# A minibinder against a DUF1917 domain-containing protein

The starting design was a helical minibinder of 81 residues, set against the N-terminal stretch and neighbouring surface of its target, a DUF1917 domain-containing protein from the Rhizobium/Agrobacterium group. All structures and effects on binding described here were computed, so they are plausible estimates rather than measurements.

Target sequence: MRLWHPTLSKTDFRSGVRDSDEASTGKWIVTIKLPDIGKVWEEIEDAAVEGRLAAVKKSTLLMRQKIGHDLVCIYCARSDQETVADCLAVLRDLGVEGDLFYKSDRATDENRDDHLYRSSDFEVVMKLGC

Starting design: SNRDREEGSTRLFRPQNPEDLQRVLSEISERIRALPRQTRETEIAQNTIQFLINRLKSPSGRLTPEEREAFLDLIEEYLLP

The predicted pose of the binder on its target:
Amino acid sequence: MRLWHPTLSKTDFRSGVRDSDEASTGKWIVTIKLPDIGKVWEEIEDAAVEGRLAAVKKSTLLMRQKIGHDLVCIYCARSDQETVADCLAVLRDLGVEGDLFYKSDRATDENRDDHLYRSSDFEVVMKLGC
Amino acid sequence: SNRDREEGSTRLFRPQNPEDLQRVLSEISERIRALPRQTRETEIAQNTIQFLINRLKSPSGRLTPEEREAFLDLIEEYLLP
């Protein structure tokens, strides 16, 4: 049984960098709580199919059982600030809220816990007036 | 759930044309080639990729359920780690 359910863009998904530096492919990591998972995932998946997002994956039941919650990963073909910030803006437009963390594929491959970016790195003012 | 994508209902294969799937497989092959180390596992993966490409070039252009699972395994391991 697979740990992830992937959806790729209908446009060509091409990695912008082929070497193993931190500028290569990476992802925003989103924790999604029930009951929102179905609607939020459908919107993210539709955005990927439409080419607004390069590639996405959602935790399966098996992965949820392993980690105790659902995750969605939203990939960028390149990890430069402009590309990553543009991806974050799409997520915000889709209604994804909260503190988000971006991890490079290199960090994942090396089993590192460090994040290349946090959503606040791109958002000058955090309005938490609730 | 009525939209269980785990049971082979992934949008990758509905309605993917064979040329789109071949481009994804080529991207996976390039990512494997760029890894700092090549191992027995990466050699097996490259052989699987070539097999799947050849299947997609066949007159039917259709993958079996087992071949789709192999494709998804490659994505999970090498394209979207």

The binder's helix 5 lay along the start of the target chain. Its E69 and D73 formed salt bridges with target R2, its E76 hydrogen-bonded to the backbone of target L3 and W4, and its L79 rested on target L8 and F13. The binder's tail, L80 and P81, offered backbone hydrogen bonds to target K57 and Y75. Helices 2 and 3 also touched target L8 and added salt bridges.

## The C-terminal end and helix 3

Carrying T10H+E69D+E76Y+L80W, the binder was predicted to attach far less firmly than the start, which remained the running best. Binder T10 and E76 had bonded to the target's backbone, E69 had paired with target R2, and L80 had nestled against target A55 and Y75. The candidate could not be placed reliably. Lost hydrogen bonds and crowding by the new rings were both possible causes.

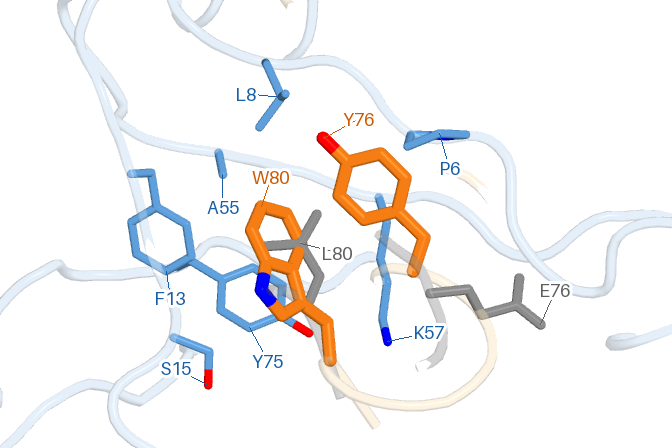
L80W and E76Y near target P6, F13, A55 and Y75, with old side chains gray, new ones orange and target residues blue. Each close-up shows one of several predicted models, with close polar atoms joined by dashes; the text counts only contacts that most of the models share.

Modeling suggested that, upon A34W+L79H, the binder lost much of its affinity. Binder A34 had touched target R18, and L79 had covered target L8 and F13. No dependable arrangement emerged. Polar histidine may have suited that greasy patch poorly, or tryptophan may have been too large.

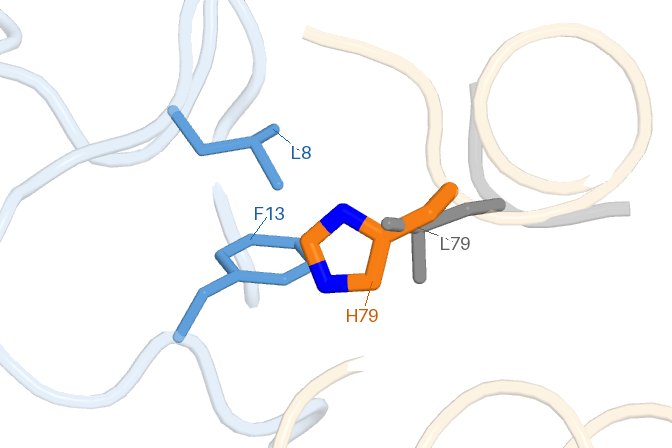
L79H, overlaid on the earlier pose, beside target L8 and F13.

In silico, R3D+E7V+Q16L+E27N raised affinity, and this candidate became the running best. Binder position 3 gave up its salt bridge to target E42, and position 7 still had no steady partner. The new L16 leaned on target K10, whose long hydrocarbon stem can accommodate a nonpolar neighbour. Binder N27 exchanged the glutamate's contacts with target R14 and S15 for hydrogen bonds to target D12 and the F13 backbone. An amide can donate such bonds where a carboxylate cannot, though no single replacement could be credited.

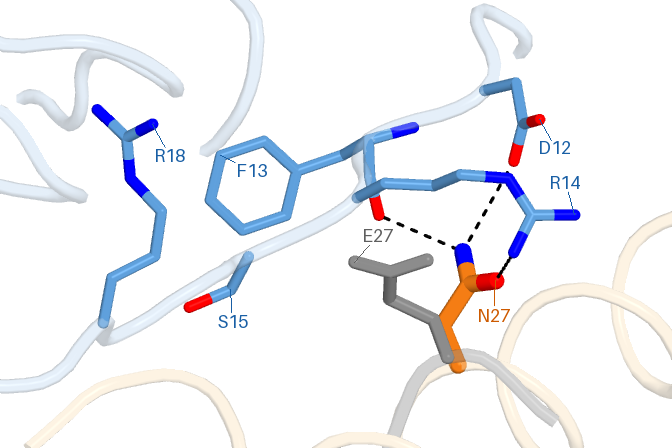
E27N among target D12, F13, R14, S15 and R18.

## The N-terminal helices

With R5K+E6R+L12F+L16V, the binder was expected to hold the target far less firmly, and the candidate was dropped. Binder positions 5 and 6 had lacked steady contacts, whereas L12 had sat on target L8 and L16 on target K10. Reshaping those leucines may have spoiled the fit, but the complex was too uncertain to show it.

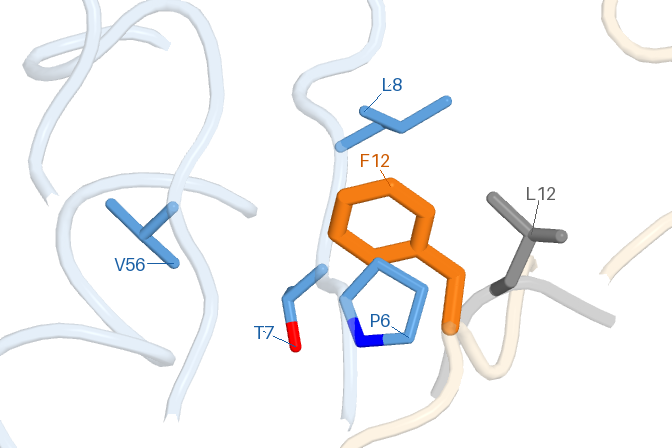
L12F, overlaid on the earlier pose, near target P6, T7, L8 and V56.

Modeling indicated that D3R+E6D+V7R+A34S cost the binder a great deal of affinity, so the running best stood. None of these positions had been in steady contact with the target, and the candidate found no convincing placement. The contacts did not explain the loss.

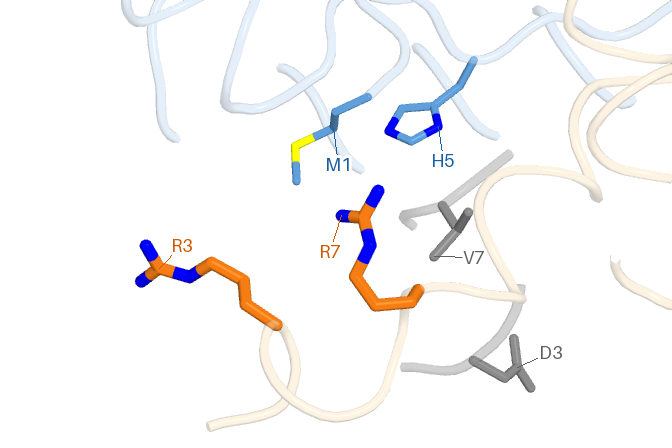
V7R and D3R, overlaid on the earlier pose, near target M1 and H5.

## Helix 5, the tail and the target's loop

In silico, L79F increased affinity, and it was carried forward. Leucine had touched target L8 and F13. Phenylalanine kept both, reached target S15 as well, and hydrogen-bonded to it through its own backbone. Elsewhere, binder L16 gained target L8 and binder D20 paired with target K10, while hydrogen bonds from helix 3 rearranged. Because the replacement came alone, the gain belonged to it. The broad nonpolar ring probably filled this patch more completely.

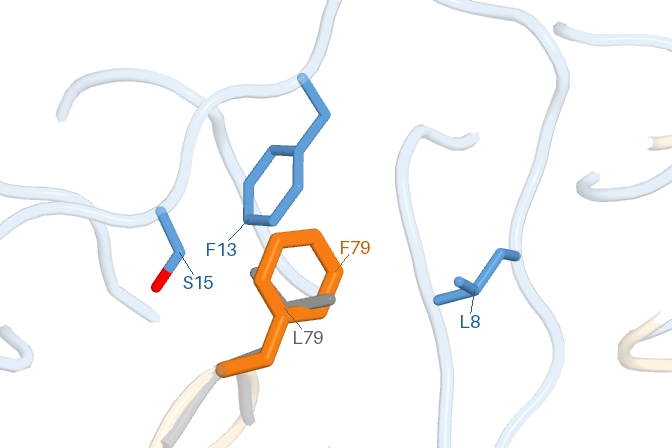
L79F against target L8, F13 and S15.

Carrying N27E+D73N+F79L+P81K, the binder was predicted to attach much less firmly, and the set was discarded. Binder E27 lost the hydrogen bond to the backbone of target S15, neutral N73 lost the salt bridge to target R2, and L79 no longer touched target F13. Binder K81 found a salt bridge with target D109 but abandoned the backbone bonds to target K27, K57 and Y75. The new charge pair apparently could not repay these losses.

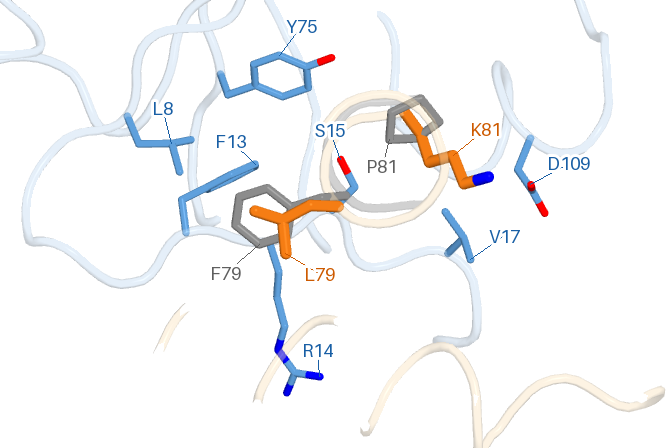
P81K and F79L with target L8, F13, S15, V17, Y75 and D109.

Modeling suggested that, upon R11H+R31H+E69Y+P81K, affinity fell far below that of the running best. Salt bridges disappeared between binder position 11 and target E45 and D46, position 31 and target D105, and position 69 and target R2. Binder K81 only grazed the tail's site. Histidine is mostly uncharged and tyrosine neutral, so lost charge pairing plausibly contributed, alongside the loosened tail.

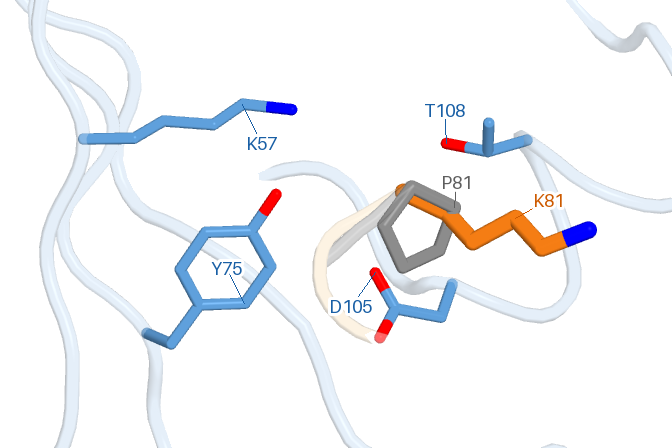
P81K near target K57, Y75, D105 and T108.

In silico, L16N+D20Q+S26E+F79L lowered affinity sharply and was not kept. Binder N16 let go of target L8 and K10, Q20 traded the salt bridge with target K10 for a bond to the backbone of target S9, and position 26 stayed unengaged. Leucine at binder position 79 again missed target F13, in keeping with a preference for phenylalanine, though its share of the loss was unknown.

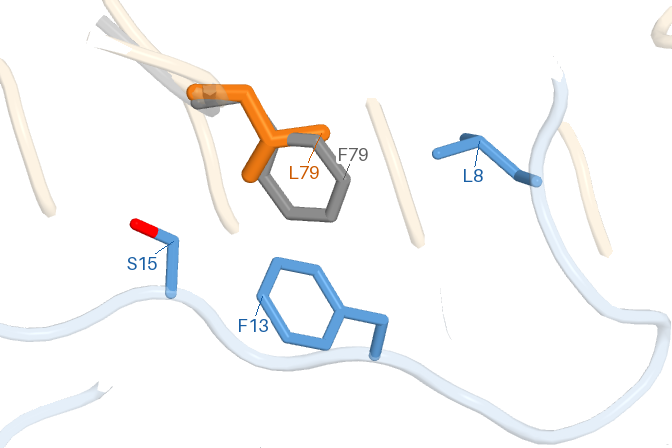
F79L beside target L8, F13 and S15.

With R31P+L72Y+Y78V+L80A, the binder was expected to grip far less firmly than the running best. Binder R31 had engaged target S15, G16 and D105, L72 had covered target R2 and P6, and L80 had rested on target F13, A55 and Y75. Binder Y78 had only brushed the target. No trustworthy complex was obtained. Proline tends to break helices and alanine offers little surface, so either could have contributed.

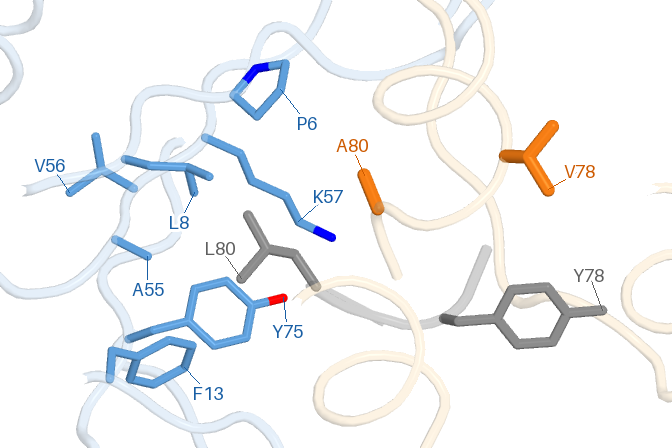
L80A and Y78V, overlaid on the earlier pose, near target F13, A55, K57 and Y75.

## The surfaces around target R2 and K10

Modeling indicated that, upon E69M+D73L, the binder lost much of its affinity, and the pair was rejected. Both acids had formed salt bridges with target R2. Although the candidate's placement was unresolved, the result suggested that this arginine needed a negatively charged partner, without revealing which acid mattered more.

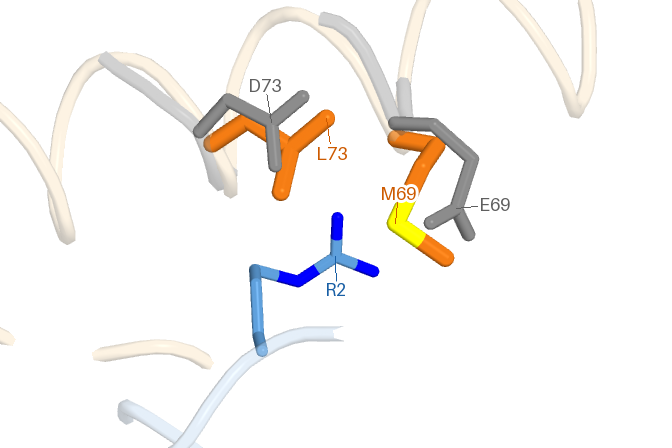
D73L and E69M, overlaid on the earlier pose, around target R2.

In silico, R11A+N27W+R31W+E76L reduced affinity greatly, leaving the running best unchanged. Binder A11 could not pair with target E45 and D46, and the L76 side chain could not hydrogen-bond to the backbone of target L3 and W4. The tryptophans spread over the target's loop from K10 to R14, but the binder shifted, and its L16 and V24 left target L8. Added bulk seemed a poor substitute for matched polar contacts.

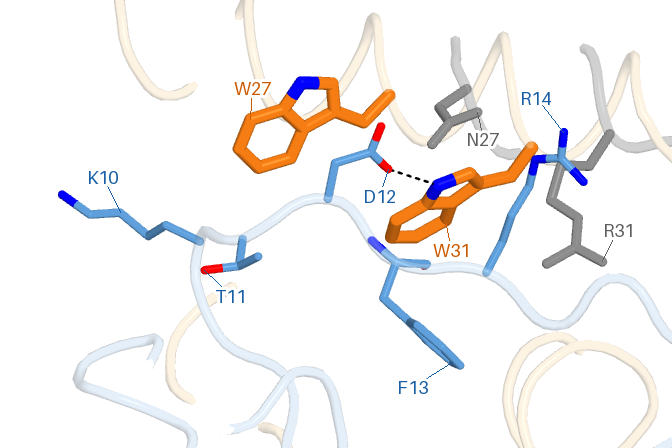
R31W and N27W along target K10 to R14, with the old binder overlaid on the new pose.

Carrying R11K+N17H+N27H+E76A, the binder was predicted to attach far less firmly, and the candidate was set aside. Binder K11 preserved the salt bridges to target E45 and D46, and position 17 lost only a glancing touch. Binder H27 no longer bonded to the backbone of target S15, and A76 lost target L3 and W4 entirely. Those missing hydrogen bonds seemed likelier causes than the conservative change to lysine.

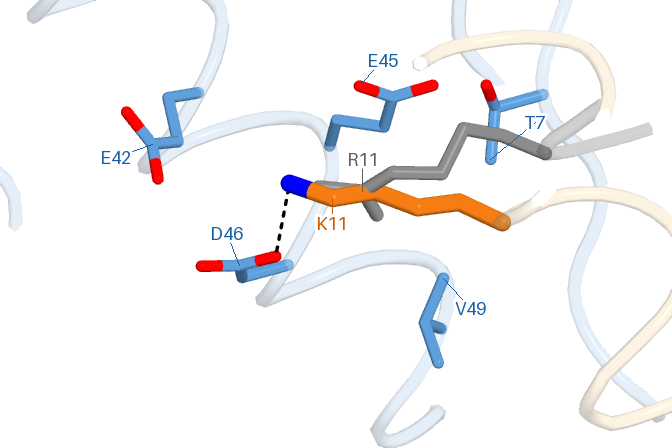
R11K facing target T7, E42, E45, D46 and V49.

Modeling suggested that, upon R14E+D20P, the binder lost affinity relative to the running best. Binder position 14 had no steady contact before or after, while P20 removed the salt bridge to target K10. The binder moved, drawing its L16 and V24 off target L8. Proline may have disturbed helix 3, although the charge reversal could also have mattered.

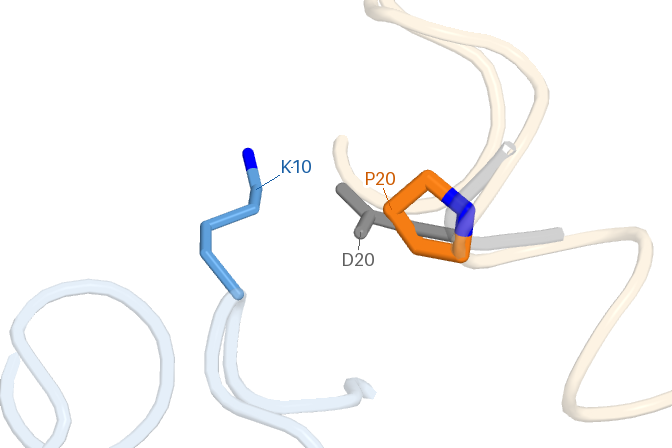
D20P near target K10.

In silico, L16K+D73N lowered affinity steeply and was not retained. Binder K16 lost the leucine's contacts with target L8 and K10, perhaps repelled by the latter's like charge. Binder N73 held target R2 by a hydrogen bond in place of a salt bridge. The binder also shifted, losing hydrogen bonds to target S15.

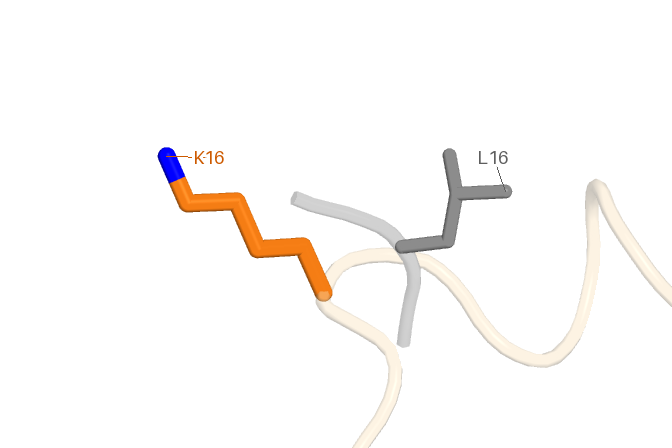
L16K, with the old binder overlaid on the new pose.

With L72R+E76Q, the binder was expected to attach much less firmly, so the running best stood. Binder L72 had lain against target R2 and P6, and E76 had bonded to the backbone of target L3 and W4. The new geometry was unreliable, but both replacements made the surface facing target R2 more positive, which plausibly repelled it.

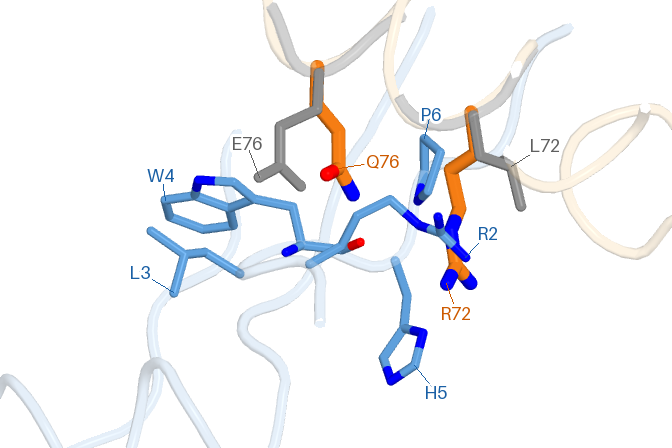
E76Q and L72R, overlaid on the earlier pose, along target R2 to P6.

Modeling suggested that, upon P15S+A34S, the binder gained affinity, and both replacements were kept. Binder P15 had made a backbone hydrogen bond to target K10, whereas the serine in its place rested against target V49. Position 34 had no steady contact either way. Binder R23 gained contacts with target K10 and D12, binder N27 turned from target R14 and S15 to D12, and binder D20 lost its salt bridge. Removing proline may have let the chain settle differently, but neither replacement was tested alone.

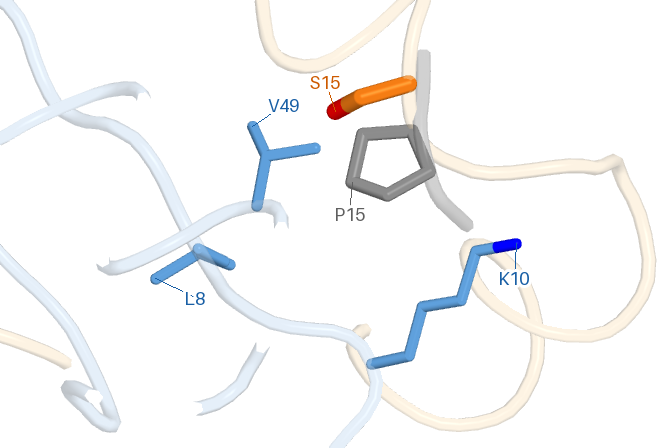
P15S near target L8, K10 and V49.

## The whole interface

The best design overall carried R3D+E7V+P15S+Q16L+E27N+A34S+L79F. It was predicted to bind far better than the start, with a confidently modelled interface.

Final design: SNDDREVGSTRLFRSLNPEDLQRVLSNISERIRSLPRQTRETEIAQNTIQFLINRLKSPSGRLTPEEREAFLDLIEEYFLP

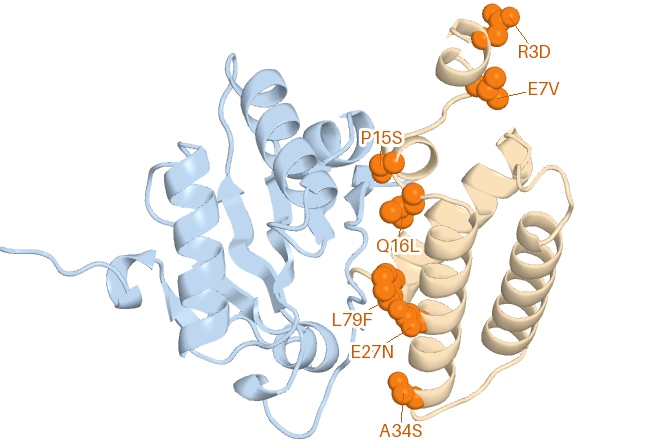
The final complex, with the target pale blue, the binder pale orange and side chains that differ from the start as orange spheres.

The predictions favored a nonpolar centre over target P6, L8 and F13, supplied by binder L12, V24, L72, I75, F79 and L80. Phenylalanine at position 79 was the only gain traced to a single replacement. Around this centre they favored acids at binder positions 69 and 73 for target R2, glutamate at 76 for the backbone of target L3 and W4, and a positive side chain at 11 for target D46. The preferred tail was leucine and proline, with its backbone bonded to target K27, K57 and Y75.

Evidence from grouped replacements also supported binder serine at 15 near target V49, leucine at 16 against target K10, and asparagine at 27 beside target D12. The predictions disfavored combinations that removed negative charge near target R2, put proline into helix 3, made binder position 16 or 79 polar, or replaced the tail residues.